Designing a minibinder for small ribosomal subunit protein uS17

A tyrosine in a loop marks this site on the target, small ribosomal subunit protein uS17. The strands beside it mix small hydrophobic side chains with positively charged lysines and arginines. All structures and binding outcomes described here are predicted by computation, and none has been measured in a laboratory.

Target sequence: MSQRGNRKTQVGVVVSDKMDKTVVVRVSHLVKHPVYNKYIKRSVKYKAHDTDNSCKTGDRVLIVETRPLSKDKRWKVRQIIDRVE

Starting binder, a helical protein of 91 residues: SNEEEVDREMREEELLFRLLRNLERLQRLLRAIERFGERHKIREAERTMRRIKRVAERLKKVRTKDVRKDFKGAQAVIRKLDRRLRRAKAQ

Backbone model:
């Protein structure tokens, strides 16, 4: 079993909840560009395991890095931080 | 749909980062030419500027507000690097 204390976490917004036990989460972060000398927003999509199918599009979630659950799914939803109304 | 809108926004973000990567490449090439006399790199710098201009034309049509704002700021950098390239070619 991998040691949980060293796993990466990300906070993002669910952008797709159409798949069984799988959500797509958009994570945005700031990247500093050396030529422009400014922080620029960049987004990445991650597939995350949603064991209970509990996440809905628009929810803000905490995802944690895990063993590969499939070819493209290496994250798991740990917590729903904010539900969309 | 929300998913389609997010996909468009992310494609526009990626287009912006393509511009920025090419600006970084051009700056490296110009530095090599200007500081170390590596004039054989002028052709690569010209190709890079052409890519920058093509990407910039596409960025003029983007709708995402954050991308538009950052592109507007990058246009000054494009003009500066274009002037440096023209100067290097004239030497």
């Amino acid at each position: 079993m991998s040691q949980r204390g060293n796993r990466k976490t990300q906070v993002g917004v669910v952008v797709s909840d159409k798949m069984d036990k799988t959500v797509v989460v958009r994570v945005s972060h700031l990247v500093k560009h050396p030529v422009y000398n400014k922080y620029i927003k960049r987004s990445v999509k991650y597939k995350a395991h949603d064991t209970d199918n509990s996440c809905k599009t628009g929810d803000r979630v905490l995802i944690v890095e895990t063993r590969p659950l499939s070819k493209d799914k290496r994250w798991k939803v740990r917590q729903i931080i904010d539900r969309v109304e | 749909s929300n998913e389609e809108e997010v996909d468009r926004e992310m494609r526009e973000e990626e287009l912006l980062f393509r511009l920025l990567r090419n600006l970084e490449r051009l700056q490296r090439l110009l530095r090599a030419i200007e500081r170390f006399g590596e004039r054989h790199k002028i052709r690569e710098a010209e190709r890079t500027m052409r890519r920058i201009k093509r990407v910039a034309e596409r960025l003029k049509k983007v709708r995402t507000k954050d991308v538009r704002k950052d592109f507007k700021g990058a246009q000054a950098v494009i003009r500066k690097l274009d002037r440096r390239l023209r100067r290097a070619k004239a030497q």

Helix 1 of the binder lies along the target's strands, and helix 3 reaches the tyrosine's loop. Every replacement is in the binder. Each candidate is made from the running best, initially the starting design, and compared with it.

1. What does F17Q, in helix 1, do? Prediction: The candidate ranks far worse and is set aside. Binder F17 rests against target V31, I40, K41 and R42, whose hydrocarbon portions offer a nonpolar surface. With glutamine there is no reliable model of the complex, so the new contacts are unknown. A polar amide is probably a poor substitute for the ring on this patch.

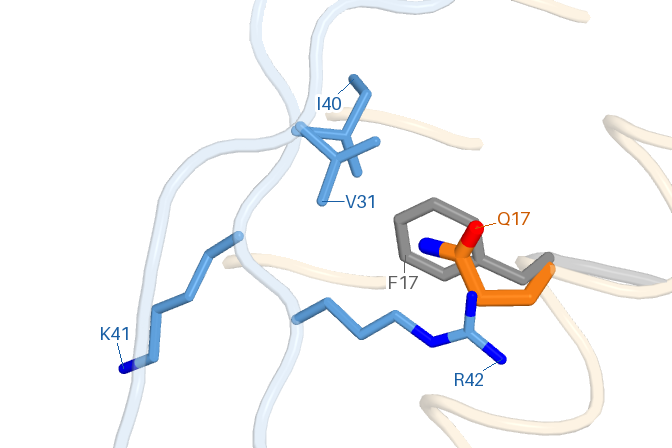
F17Q is overlaid on the earlier design's pose, with the old side chain gray, the new one orange and target V31, I40, K41 and R42 blue. These views use one predicted model apiece and draw its polar contacts as dashes; a bond that most other predictions lack is treated as absent in the text.

2. How do Q27R in helix 1 and D70I in helix 3 fare together? Prediction: They make a far poorer predicted binder, and neither is kept. Binder Q27 lies against target V35, while binder D70 has a backbone hydrogen bond to target Y36, a salt bridge with K38 and contact with I40. The candidate cannot be placed with confidence. Adding positive charge near a basic target could hurt, as could losing the polar side chain at position 70, but the effects cannot be separated.

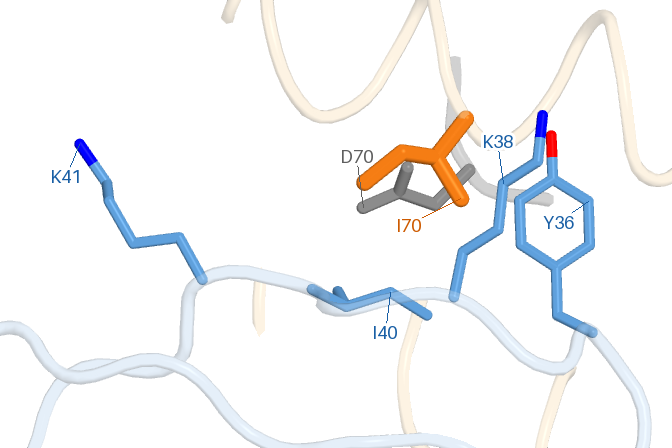
D70I is shown with target Y36, K38, I40 and K41.

3. What follows from F17E? Prediction: This candidate ranks far worse, leaving the running best unchanged. The glutamate forms a salt bridge with target R42 but gives up the ring's packing. Binder E14 loses its own bridge to that arginine, and binder R21 no longer sits near its like charge. Shifting a salt bridge and easing a repulsion apparently cannot repay the loss of hydrophobic contact.

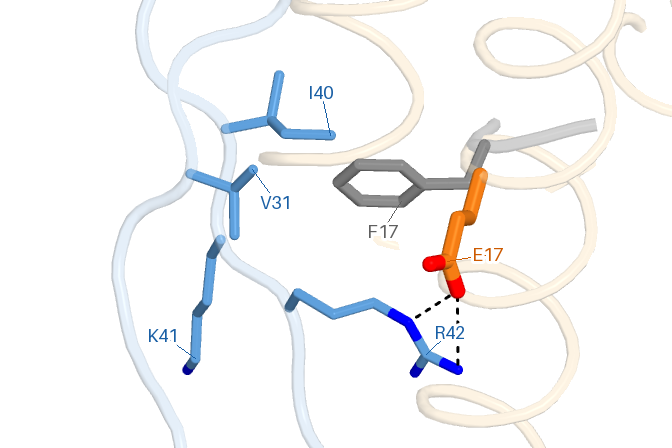
F17E appears beside target V31, I40, K41 and R42.

4. What happens with E24D in helix 1 plus G73S in helix 3? Prediction: The pair ranks far worse and is dropped. Beforehand, binder E24 leans on target V35 and binder G73 just grazes target Y36. Afterwards, no dependable pose emerges. Aspartate is shorter than glutamate and less favorable in a helix, while serine adds bulk where glycine has no side chain. Either or both might disturb the fit against the loop.

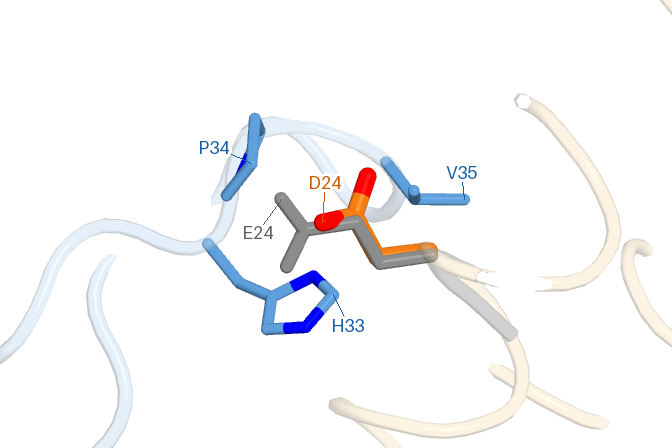
E24D is overlaid on the earlier design's pose, near target H33, P34 and V35.

5. How does M10F, in helix 1, compare? Prediction: It is a poorer predicted binder, so methionine stays. Phenylalanine touches the same target residues, R26, S43, V44 and K45, but binder V6 loses its contact with target R26. The rigid ring may be too bulky to settle here without disturbing the packing a helical turn away.

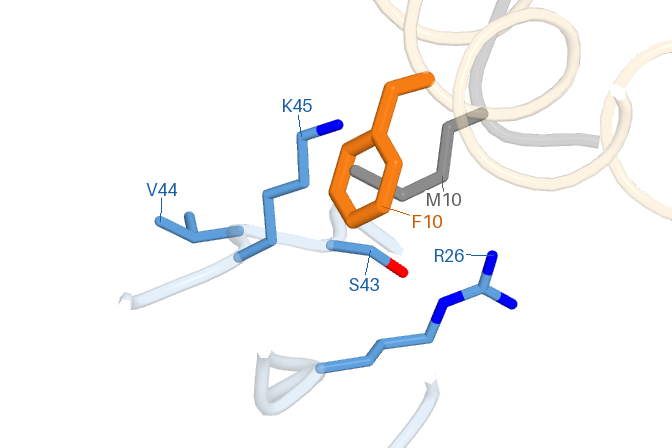
M10F is drawn with target R26, S43, V44 and K45.

6. What is the effect of N2F in helix 1 together with D70N in helix 3? Prediction: The candidate ranks better and becomes the running best. Binder N2 only brushes target V15 and T57, whereas F2 packs against both and reaches target V13. Binder N70 gives up the salt bridge with target K38, keeps the backbone hydrogen bond to Y36 and the contact with I40, and adds packing against Y36. Fuller packing at both ends of the site plausibly helps, though neither replacement can be credited alone.

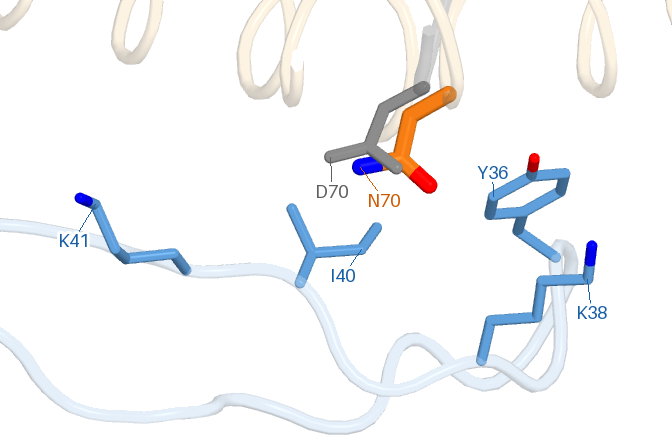
D70N is shown among target Y36, K38, I40 and K41.

7. Where does a candidate with V6E and F17M, both in helix 1, stand? Prediction: It ranks far worse and is discarded. In the running best, binder V6 sits against target V15 and R26, and binder F17 against target V31, I40 and R42. The new complex is too uncertain to read. Methionine is still hydrophobic, so a charge beside target V15 may be the trouble, but the flexible side chain at position 17 could also contribute.

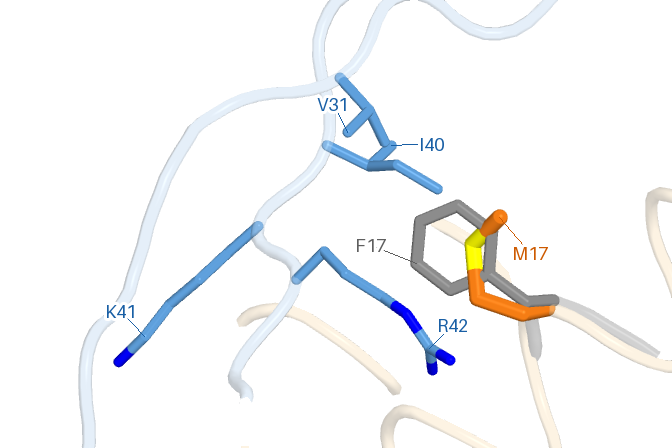
F17M is pictured with target V31, I40, K41 and R42.

8. What does M10I do? Prediction: It gives a better predicted binder and is carried forward. Isoleucine keeps the packing against target S43 and K45 while giving up methionine's contacts with target R26 and V44. The contacts alone do not explain the gain. A compact side chain with little flexibility to lose may suit this spot better than either the long methionine or the bulky phenylalanine.

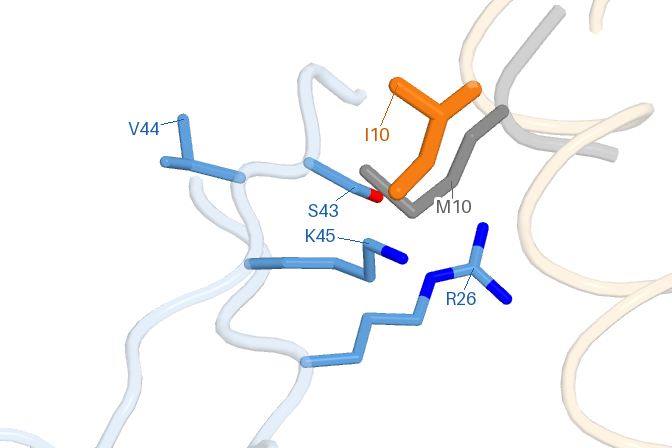
M10I appears with target R26, S43, V44 and K45.

9. How do F2V and F17L fare as a pair? Prediction: They rank about the same as the running best, which keeps both phenylalanines. Binder V2 retains target V15 and T57 but misses V13. Binder L17 retains target I40 and R42 but misses V31, and binder L20 gains contact with target I40. Smaller hydrophobic side chains seem tolerable in this combination, suggesting that position 17 needs suitable nonpolar packing more than an aromatic ring.

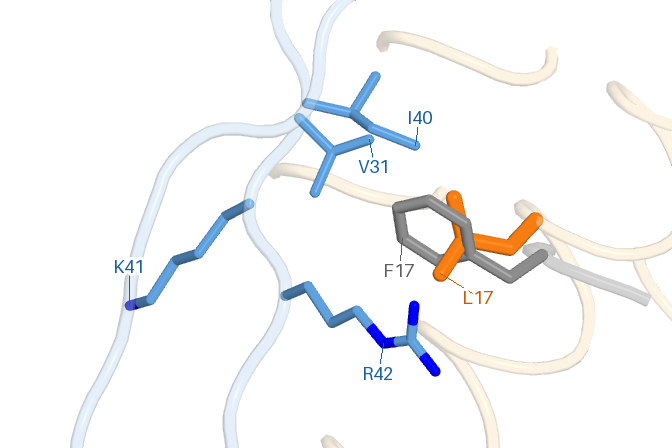
F17L is shown against target V31, I40, K41 and R42.

10. What comes of F36E, farther along helix 1? Prediction: The ranking is essentially unchanged, and the replacement is not adopted. Neither phenylalanine nor glutamate at binder position 36 makes a lasting contact with the target. That probably explains why an exchange so costly at position 17 matters little here.

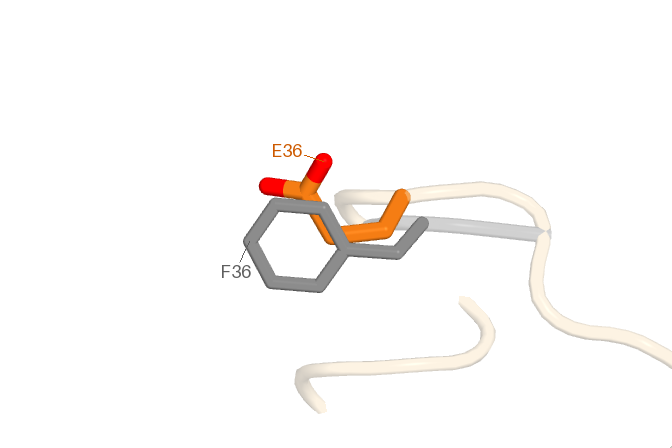
F36E is shown with no target residue near enough to draw.

11. How does E14D, in helix 1, compare? Prediction: It ranks about level, so E14 remains. The shorter acid still forms the salt bridge with target R42, and binder A74 gains a backbone hydrogen bond to target Y36 without evident benefit. Either acid appears able to reach the long, flexible arginine.

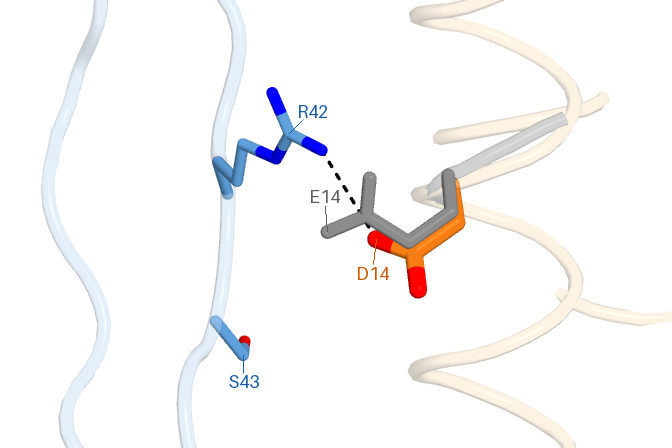
E14D is drawn beside target R42 and S43.

12. What happens with Q27N? Prediction: The candidate is a comparable predicted binder, and the running best stands. Binder Q27 now only skims target V35, whereas asparagine packs against it. The side chain remains a neutral amide, and closer contact at this edge of the interface seems to count for little.

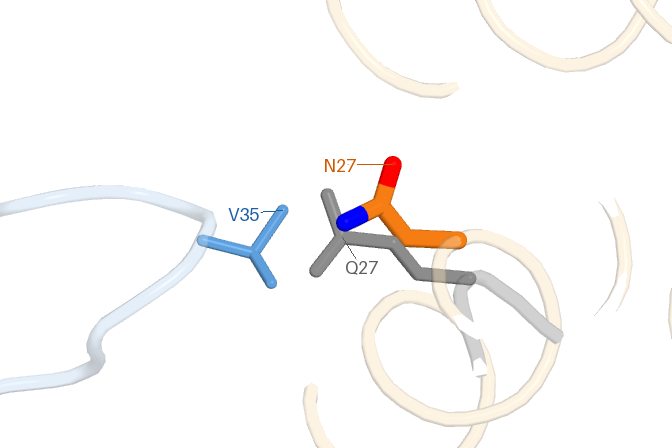
Q27N appears next to target V35.

13. What is the effect of E3V, near the start of helix 1? Prediction: It ranks worse and is not kept. Binder E3 rests on target V15, hydrogen bonds to S16 and forms salt bridges with K18 and K45. Valine manages only a glancing contact with target V15. The likely cost is the carboxylate, which complements the lysines and accepts a hydrogen bond as a short hydrocarbon cannot.

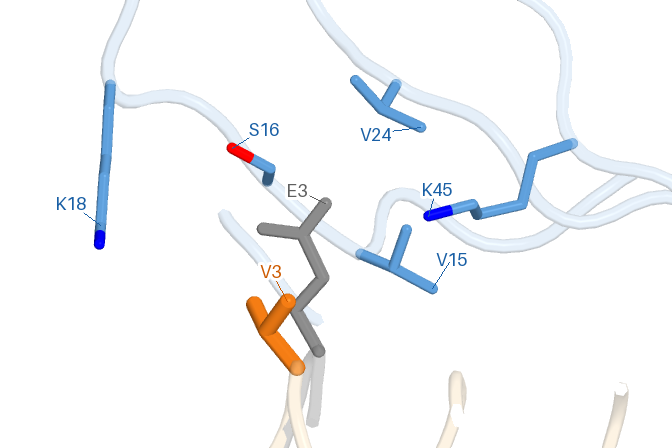
E3V is shown with target V15, S16, K18, V24 and K45.

14. Where does A74L, in helix 3, leave the design? Prediction: The candidate ranks better and takes over as the running best. Alanine scarcely reaches target Y36, but leucine packs against it. Helix 1 gains contacts too: binder L20 with target I40, binder L23 with target V35, and binder E24 with target H33. Binder L20 loses its backbone hydrogen bond to target H33, a loss that the fuller packing around the loop seems to outweigh.

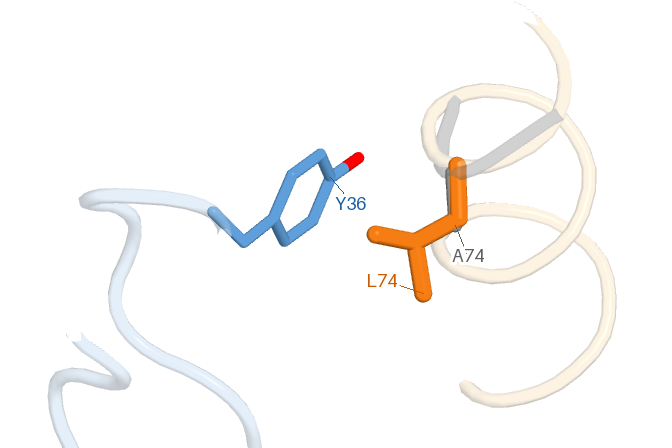
A74L is pictured beside target Y36.

15. What does E24S do? Prediction: It ranks about the same, and E24 is retained. The glutamate lies against target H33 and V35, which serine hardly reaches, so this packing appears dispensable. Shortening position 24 is therefore a doubtful explanation by itself for candidate 4, although the surrounding design has since changed.

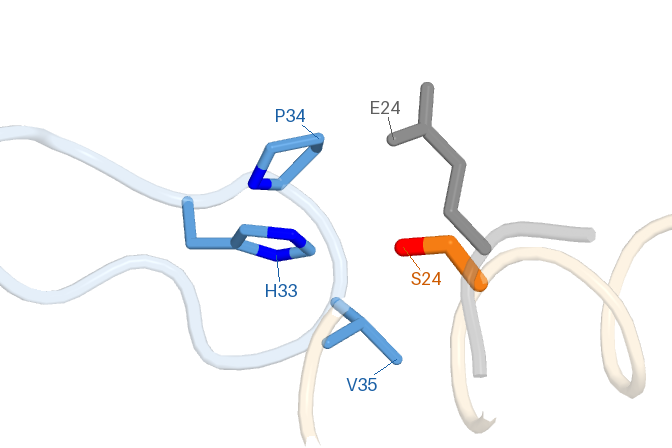
E24S is drawn with target H33, P34 and V35.

16. How does E13N, in helix 1, fare? Prediction: It is a far poorer predicted binder and is set aside. Binder E13 forms a salt bridge with target R26, lies against R42 and hydrogen bonds to both the backbone and the side chain of S43. Asparagine keeps the contact with target R42 and finds a hydrogen bond to the backbone of K41, but loses the links to R26 and S43. Being shorter and neutral, it probably lacks the reach and charge to hold them.

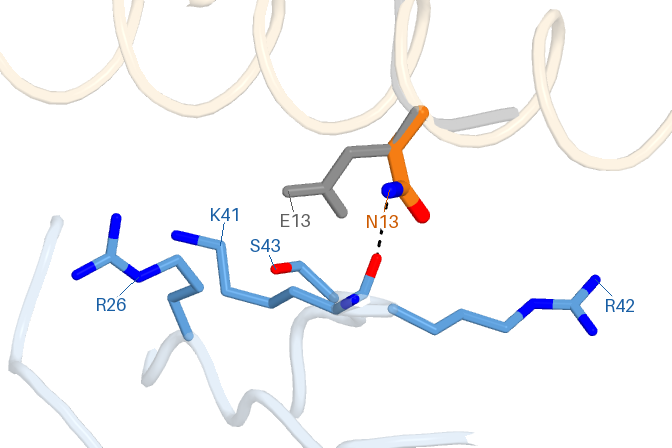
E13N appears among target R26, K41, R42 and S43.

17. What follows from L74I? Prediction: The ranking hardly moves, and leucine stays. Isoleucine also packs against target Y36, although binder L20 loses contact with target I40 and binder L23 with target V35. This suggests that covering the tyrosine matters more than those accompanying contacts.

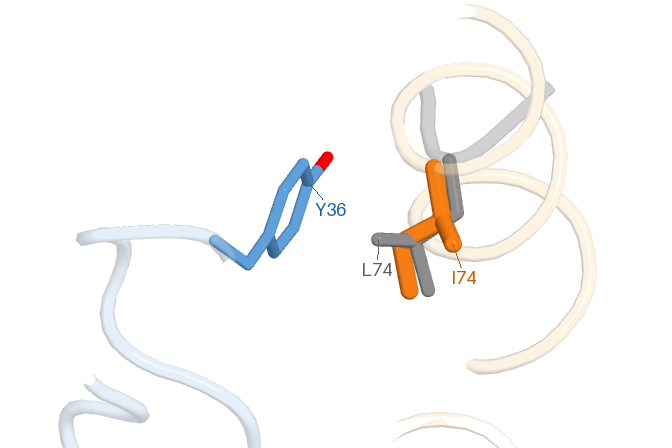
L74I is shown beside target Y36.

The overall best is candidate 14, which carries N2F, M10I, D70N and A74L. It ranks far better than the starting design, and its interface is predicted with confidence.

Final sequence: SFEEEVDREIREEELLFRLLRNLERLQRLLRAIERFGERHKIREAERTMRRIKRVAERLKKVRTKDVRKNFKGLQAVIRKLDRRLRRAKAQ

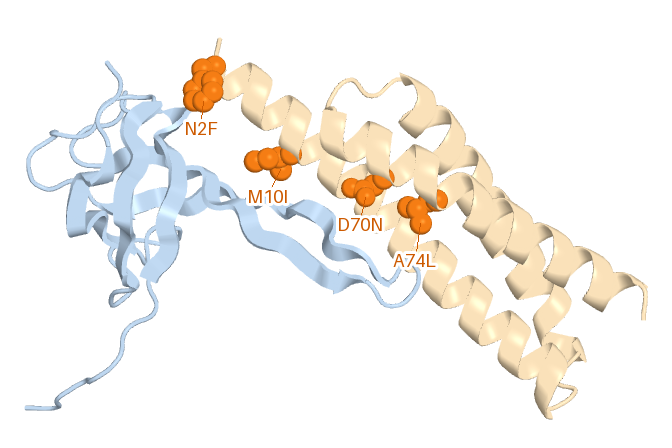
The whole final complex has the target in pale blue and the binder in pale orange, with side chains that differ from the start as orange spheres.

The predictions favor a binder that meets this target's basic strands with well-placed acids and covers its nonpolar patches with hydrophobic side chains. Binder E13, linking target R26 and S43, and binder E3, reaching target K18 and K45, are the acids with the clearest support. Binder D7 and E9 also form modelled salt bridges, but no candidate tests them.

For packing, the predictions favor phenylalanine at binder position 17 over target V31, I40 and R42, with leucine a possible alternative. They prefer compact isoleucine at binder position 10, and leucine or isoleucine at position 74 against target Y36. A hydrophobic residue at binder position 2 and asparagine at position 70 are supported only as a pair. Binder positions 14, 24, 27 and 36 tolerate the single replacements tried.

The changes to avoid, on these predictions, are a polar or charged residue at binder position 17, a bulky ring at position 10, and loss of the glutamate at position 3 or 13. The combinations Q27R with D70I, E24D with G73S, and V6E with F17M are also strongly disfavored, though each replacement's share is unknown.